# Side-chain swaps in a minibinder against RimM

The surface covered by the binder lay mostly in the C-terminal half of RimM, a ribosome maturation factor from Parasphaerochaeta coccoides. It combined strands, loops and short helices, with aromatic and aliphatic side chains set among polar groups. All structures and binding outcomes described here were computed, and none was measured.

Target sequence: MDVDRHMFATGMIKTPHGIRGEVKVVLFGDAPEWFKKLKNVELRSPDGKAIRTCKVETCRMTSRMLIVKFQEFDTPETARSVSGWEVWIPREKAAPLEKGEYYLSDLMGCNLTVDGQAVAHVVGFVDTVHPILLEVVASVDGRTYYVPFSAHFTGDVDVTGKTIVLTAPWVLA

Starting binder, 77 residues: MRLLLKFKHIIILKGDKDEDDDFKELEKIKEDLRERLKKAEDDDDREKLRKVIKQLEKLLKKVKEQQNDDPDTIKRG

Structure prediction before any mutation:
């Protein structure tokens, strides 16, 4: 079911806040005003095995966190039961990106192209500060390579077409 | 196995026009990965880290060779 939808995590639930079931949520992106527009979200456990649809009732901003009340939680005990869980949304409900910004999930499975020919595809990332490294598998030898996601090594990104131009093909050697 | 579980963050790709900053950041990433390798205990993590570090060393060496073939006279301007 969920394999037919492109879902991604937009934040993590931290600790309860107050006594009526509010939780502190750290956003993974920098779009708190966009989060306030969400209504239905999925809460997913850290191991991904438990999924729960919840409704955002209220949401307010602090310096680096949101305080969120979900309709389903009325006590600090029930709020604590989802500490460490992530808030997941469909990709189409994600905040708009600025130029030069990308969701990691949009880059997954992209083909790296040289002169329009796919030479590798993205299977993962190395979680670095900047630039991130794309973990790719080369088509010719099936080996794994790491390509910095920066202008020196990559060119145009077509998220809809699932392609990334590879401007430094020598990194696949 | 769900690949989406590993990719929860928004990435900001800088359309970076300063190539020196990119290479300086790659050196920092290499050193950070070396520190992670010292602390890693899982064999699969260690093998991945070692492979990444080795490929970064190759990349940086090749870039350095390109800079030597194209002297830094531009920086003296």

In the starting model, the binder's N-terminal loop touched target F28, L104, M108 and F125. Its first helix lay against target P131, P148 and F153, and its second ran from target E135 past Y146 to W170 and V171. Each variant was compared with the baseline, the best design up to that point. All swaps were in the binder.

## I10E and K62Y

I10E with K62Y came out level with the baseline in the prediction. Binder I10 had only grazed target F28, Y102 and Y103, whereas the glutamate, in a different pose, formed a main-chain hydrogen bond with target A151. Tyrosine at position 62 rested on target W170, as lysine had. Neither swap was kept.

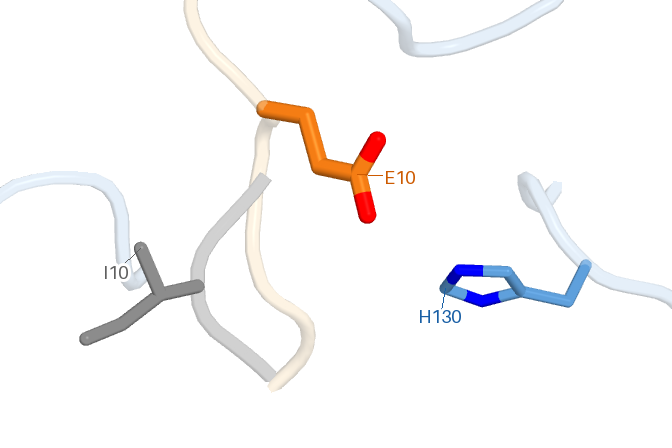
I10E near target H130, with the old binder overlaid on the new pose, the old side chain gray, the new one orange and target residues blue. In every panel, a dashed line is a polar contact in that particular model; only those that persist from model to model count as bonds in the text.

## E25A, Q55N and K58L

Combining E25A, Q55N and K58L left the prediction about where it was. The shorter amide at position 55 lost glutamine's hydrogen bonds to the main chain of target T144 and Y146, but packed against Y146. Positions 25 and 58 had little contact before or after. A new hydrogen bond from binder D22 to target H152 may have offset the losses.

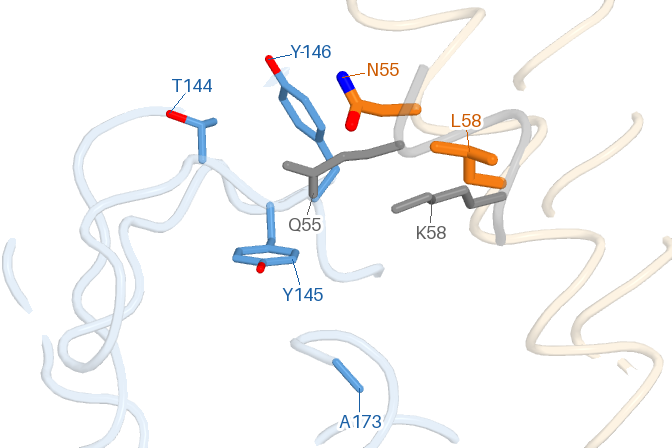
Q55N and K58L with target T144, Y145, Y146 and A173.

## K8I, L33K and L59E

The variant carrying K8I, L33K and L59E came out far behind in the prediction, with no reliable pose. Binder K8 had touched target F28, and binder L33 had brushed target V126. Binder L59 had sat among target P148, F153, W170 and V171. A carboxylate in that nonpolar pocket was a plausible cause, although the swaps were not tested separately.

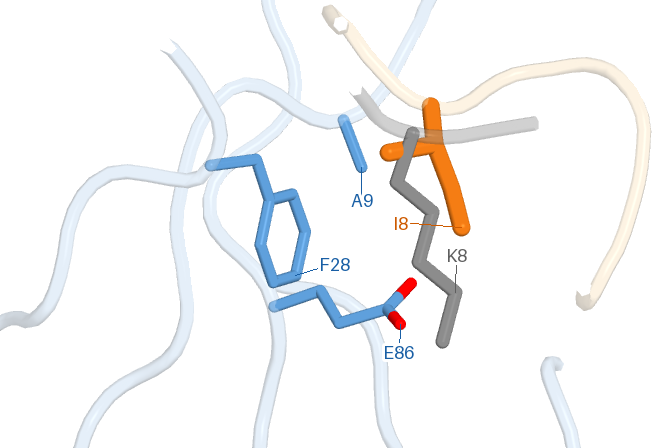
K8I with target A9, F28 and E86.

## L13Y, E19T and L59W

L13Y, E19T and L59W together fell far behind in the prediction. The tyrosine gained a hydrogen bond to target E101, while the threonine lost contact with target H152. Tryptophan at position 59 still touched target W170 and V171 but no longer P148 or F153, suggesting that the indole was too large to settle where leucine had. The binder's first helix also lost contacts with target D127, T128 and P148.

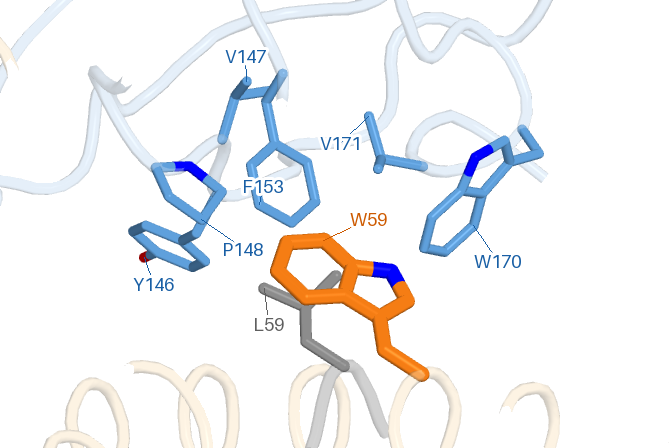
L59W with target Y146, P148, F153, W170 and V171.

## I10T and I11N

With I10T and I11N, the design came out behind in the prediction. Both isoleucines had lain loosely near target Y102. In the altered pose, the threonine made a main-chain hydrogen bond with target A151, which the asparagine only skimmed. Losing two nonpolar side chains may have unsettled this segment, but the sparse original contacts offered little explanation.

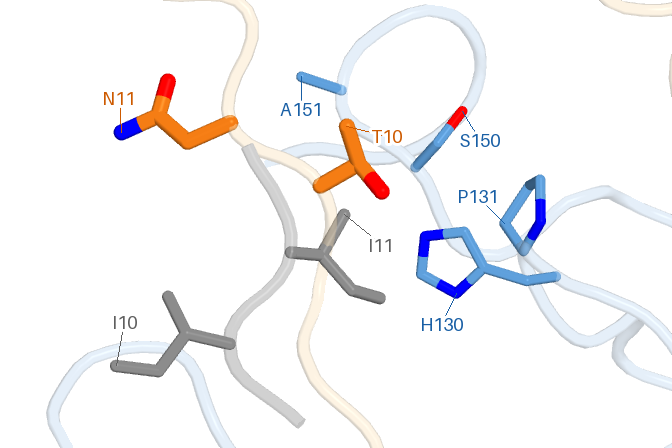
I10T and I11N near target H130, P131, S150 and A151, with the old binder overlaid on the new pose.

## L4I, F7L and D16N

The prediction hardly moved for L4I, F7L and D16N. Leucine at position 7 gave up phenylalanine's packing on target L104, M108 and F125, but binder L5 took over the F125 contact. Positions 4 and 16 stayed marginal. The N-terminal loop seemed able to substitute one nonpolar residue for another.

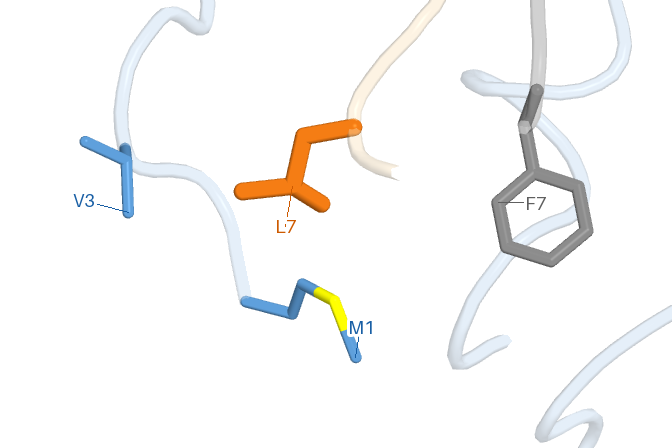
F7L near target M1 and V3, with the old binder overlaid on the new pose.

## K14A and L59W

Pairing K14A with L59W put the design far behind in the prediction. Alanine removed only glancing contacts with target G100 and H130. The tryptophan again reached target W170 and V171 without P148 or F153, and the pose shifted, breaking the hydrogen bond from binder R36 to target D127. A second large setback with different companion swaps strengthened the suspicion that position 59 could not accommodate this bulk.

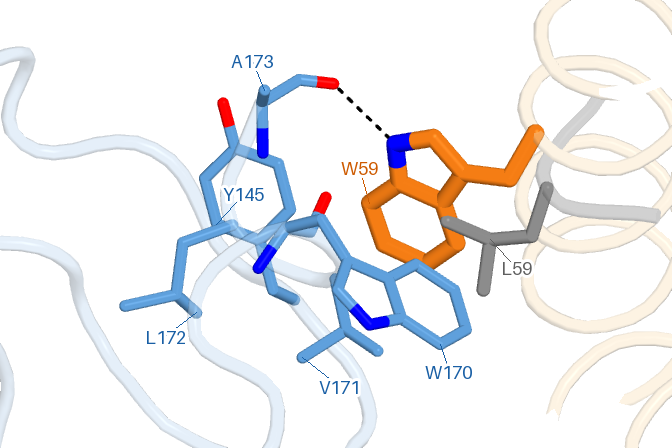
L59W with target Y145, W170, V171 and A173, the old binder overlaid on the new pose.

## L4S and E19T

L4S with E19T came out neither ahead nor behind in the prediction. Position 4 had no stable contact as either residue, and threonine at position 19 again lost target H152. That loss was tolerated here, making E19T an unlikely cause of the earlier setback alongside L13Y and L59W.

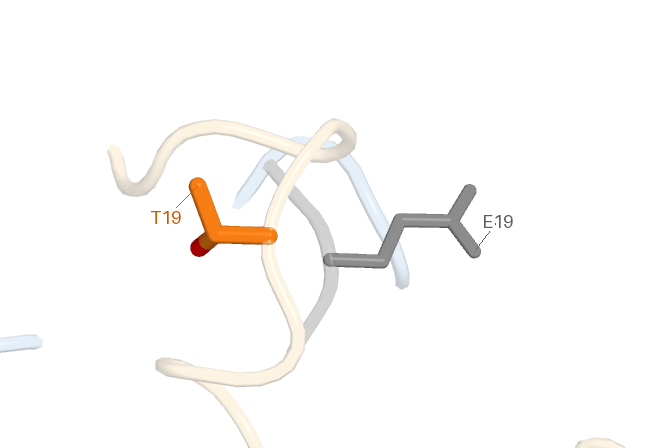
E19T, with the old binder overlaid on the new pose and no target residue close enough to draw.

## K14V and L33Y

The K14V and L33Y variant finished behind the baseline in the prediction. Valine packed on target H130, P131 and S150 and made a main-chain hydrogen bond with A151, while tyrosine turned a glancing contact with target V126 into packing. However, binder R36 and Q55 lost their hydrogen bonds to target D127 and T144, respectively. The local gains may have come at the expense of how the helices sat.

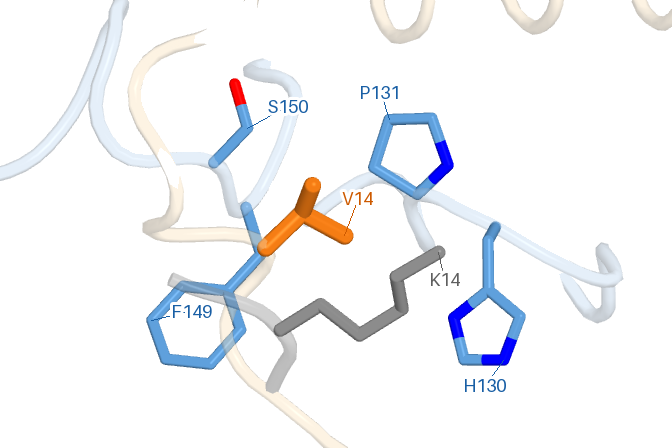
K14V with target H130, P131, F149 and S150.

## F7N and K58W

F7N and K58W gave essentially a tie in the prediction. The asparagine left target L104, M108 and F125, instead touching target W88 and bonding through its main chain to target A9. Tryptophan at position 58 covered target W170, V171 and A173, where lysine had scarcely reached A173. A large ring thus seemed to fit here, though the pair brought no net benefit and the starting design remained the baseline.

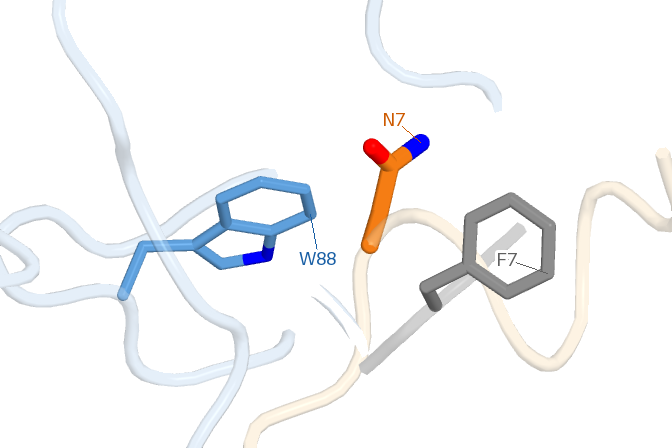
F7N beside target W88, with the old binder overlaid on the new pose.

## L3F and D22E

L3F with D22E came out ahead in the prediction and became the baseline. Phenylalanine packed on target V126, where leucine had made no lasting contact. Binder D22 had only grazed the target's S150–H152 loop, but the longer glutamate hydrogen-bonded to S150 and packed on H152. The main chain of binder K17 and E19 also bonded to target H152. Better reach to this loop was a plausible explanation, though either swap could have contributed.

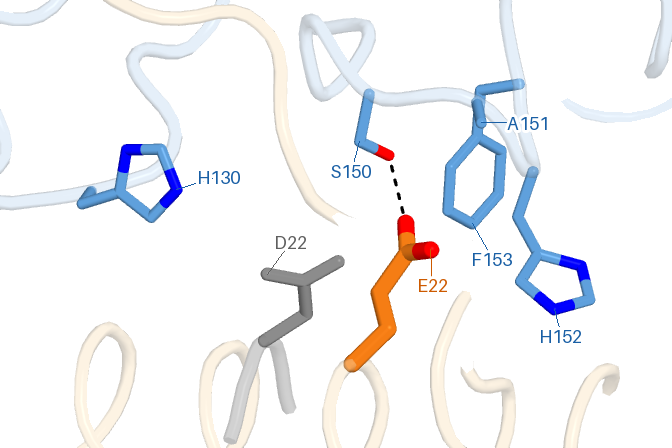
D22E with target H130, S150, A151, H152 and F153.

## K6P, H9S and E22R

Adding K6P, H9S and E22R moved the design ahead in the prediction, and all were carried into the new baseline. Proline kept the contact that lysine had by then made with target M108, and may have stiffened the loop. Binder H9 had already settled against target F8, T10 and Y103, with main-chain bonds to target A9 and G29. Serine preserved these and the hydrogen bond to T10, trading one to Y103 for another to the A9 main chain.

Arginine at position 22 gave up the bond to target S150, bonded to the main chain of target H152, and extended its packing to F153 and W170. Its long chain and flat guanidinium group suit aromatic neighbours, but its contribution was not isolated.

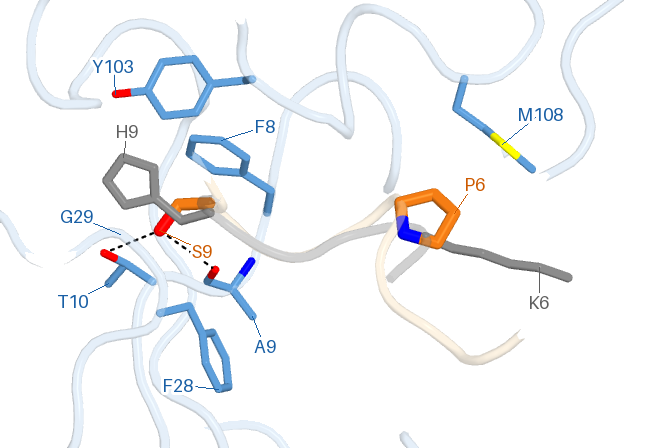
H9S and K6P with target F8, A9, T10, G29, Y103 and M108.

## F7L and L26K

F7L combined with L26K landed far behind in the prediction. Leucine at position 7 lost target D4 but retained W88 and the main-chain bond to target A9. Lysine at position 26 lost the packing on target F153, and binder R22 lost both F153 and its bond to H152. Because F7L had been tolerated on the earlier baseline, a charge beside the F153 ring was the likelier cause.

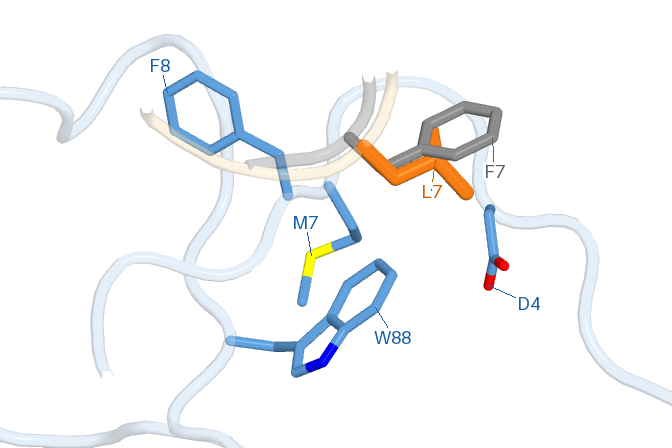
F7L with target D4, M7, F8 and W88.

## D21Y, I29M and K62R

The prediction placed D21Y, I29M and K62R far behind the baseline. Tyrosine lost aspartate's faint contact with target H152. Methionine kept target P131 and L133 and reached T128, but lost V129 and P148. Arginine stayed on target W170 without lysine's hydrogen bonds to the main chain of W170 and A173. Binder D20 and R22 also lost their bonds to target H152, so the damage could not be assigned to one swap.

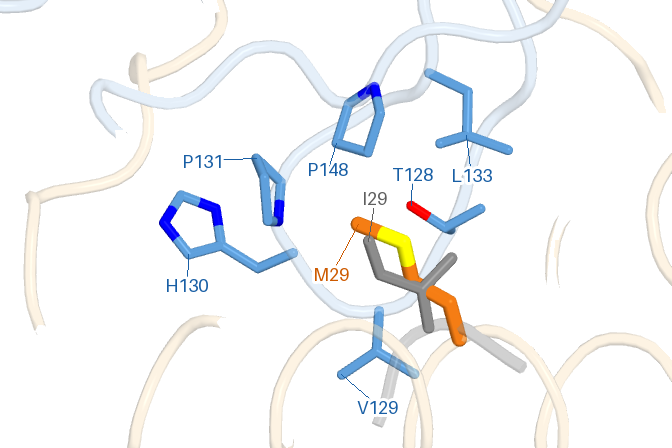
I29M with target T128, V129, P131, L133 and P148.

## K8R, L26R and L59N

K8R, L26R and L59N came out far behind in the prediction, and no dependable pose emerged. Binder K8 had rested on target F28, binder L26 on target F153, and binder L59 on target W170 and V171. Replacing both leucines with charged or polar residues probably mattered more than the conservative change at position 8.

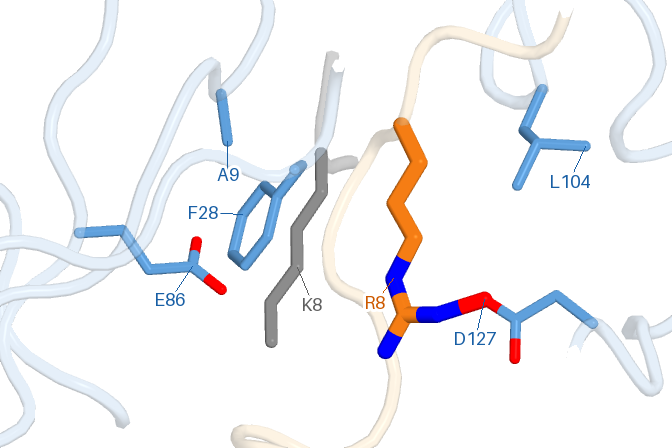
K8R with target A9, F28, E86, L104 and D127.

## K8M, Q55W and Q66M

K8M, Q55W and Q66M kept pace with the baseline in the prediction. The methionines preserved contacts with target F28 and W170, respectively. Tryptophan retained glutamine's packing on target Y145 and Y146 and a hydrogen bond to the Y146 main chain, and also reached V171. Binder R22 lost its bond to target H152, perhaps cancelling any gain.

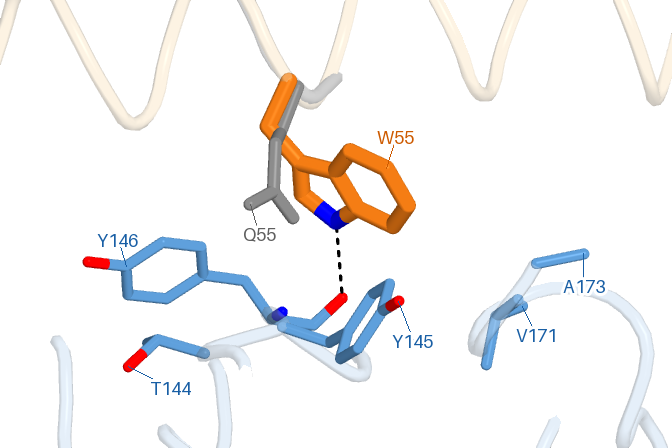
Q55W with target T144, Y145, Y146, V171 and A173.

## K8L and I12V

No clear predicted difference followed from K8L and I12V. Leucine packed on target F28 as lysine had, suggesting that this contact needed no charge. Valine kept isoleucine's main-chain bond with target Y102 and its packing on L104, I132 and F149, and also touched the Y102 residue more closely. The slightly smaller branched side chain appeared sufficient.

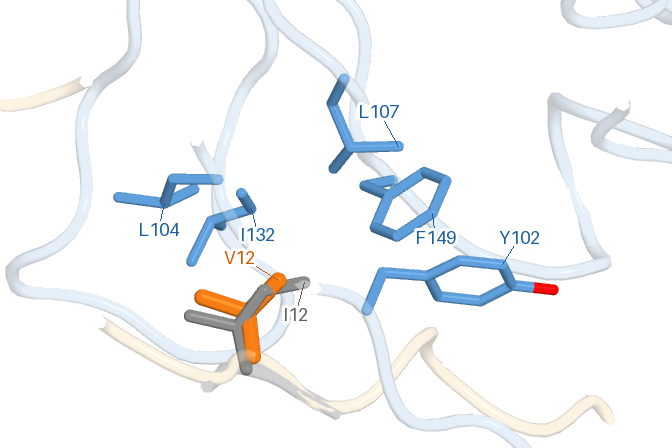
I12V with target Y102, L104, L107, I132 and F149.

## I11K and K48T

I11K with K48T drew level with the baseline in the prediction and was not kept. The new lysine still packed on target L97 and Y103 and formed a salt bridge with target E101. Threonine at position 48 lost the salt bridge to target E135 and most of the contact with Y146. The two changes may have balanced, or both may have mattered little.

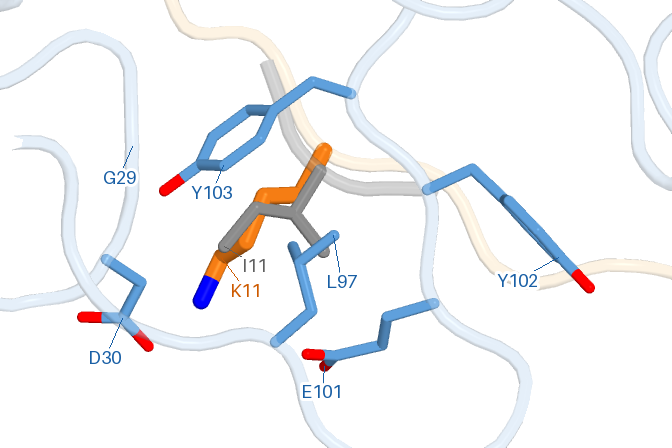
I11K with target L97, E101, Y102 and Y103.

## The resulting design and what RimM favored

The best design was the baseline established by K6P, H9S and E22R. It differed from the start by L3F, K6P, H9S and D22R, and came out ahead of it in the prediction, with a confidently modelled interface.

Final binder: MRFLLPFKSIIILKGDKDEDDRFKELEKIKEDLRERLKKAEDDDDREKLRKVIKQLEKLLKKVKEQQNDDPDTIKRG

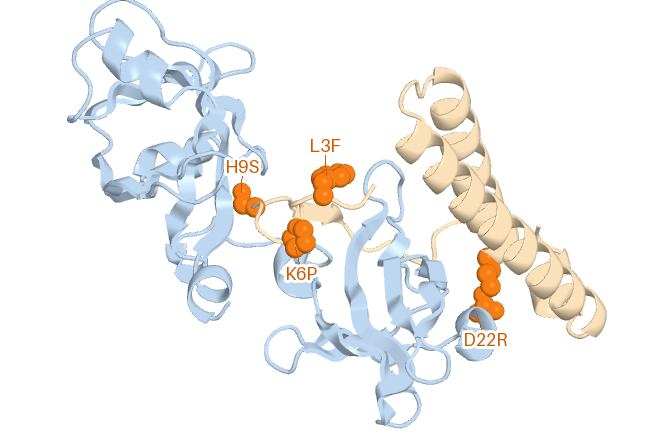
The final complex, with the target pale blue, the binder pale orange and side chains that differ from the start shown as orange spheres.

The predictions favored leucine at binder position 26, against target F153, and at position 59, against target W170 and V171. Every variant with a charged, polar or much larger residue at either position fell far behind, although each carried other swaps. Isoleucine 29 on target P131, L133 and P148 and lysine 62 on target W170 also appeared worth preserving, on weaker evidence.

At binder position 22, both improved designs had a long polar side chain that reached the target's H152 loop, with arginine also packing on F153 and W170. The binder's segment from 7 to 15 followed the target through main-chain hydrogen bonds. It was compatible with serine at 9, facing target T10, and isoleucine or valine at 12, facing target L104, I132 and F149.

Binder positions 4, 7, 8, 19, 55 and 58 accepted different side chains in at least some combinations, but added packing alone did not ensure a predicted gain. Overall, the predictions favored keeping the helical leucines, engaging the H152 loop, and avoiding charge or excess bulk where those leucines met the target's nonpolar surface.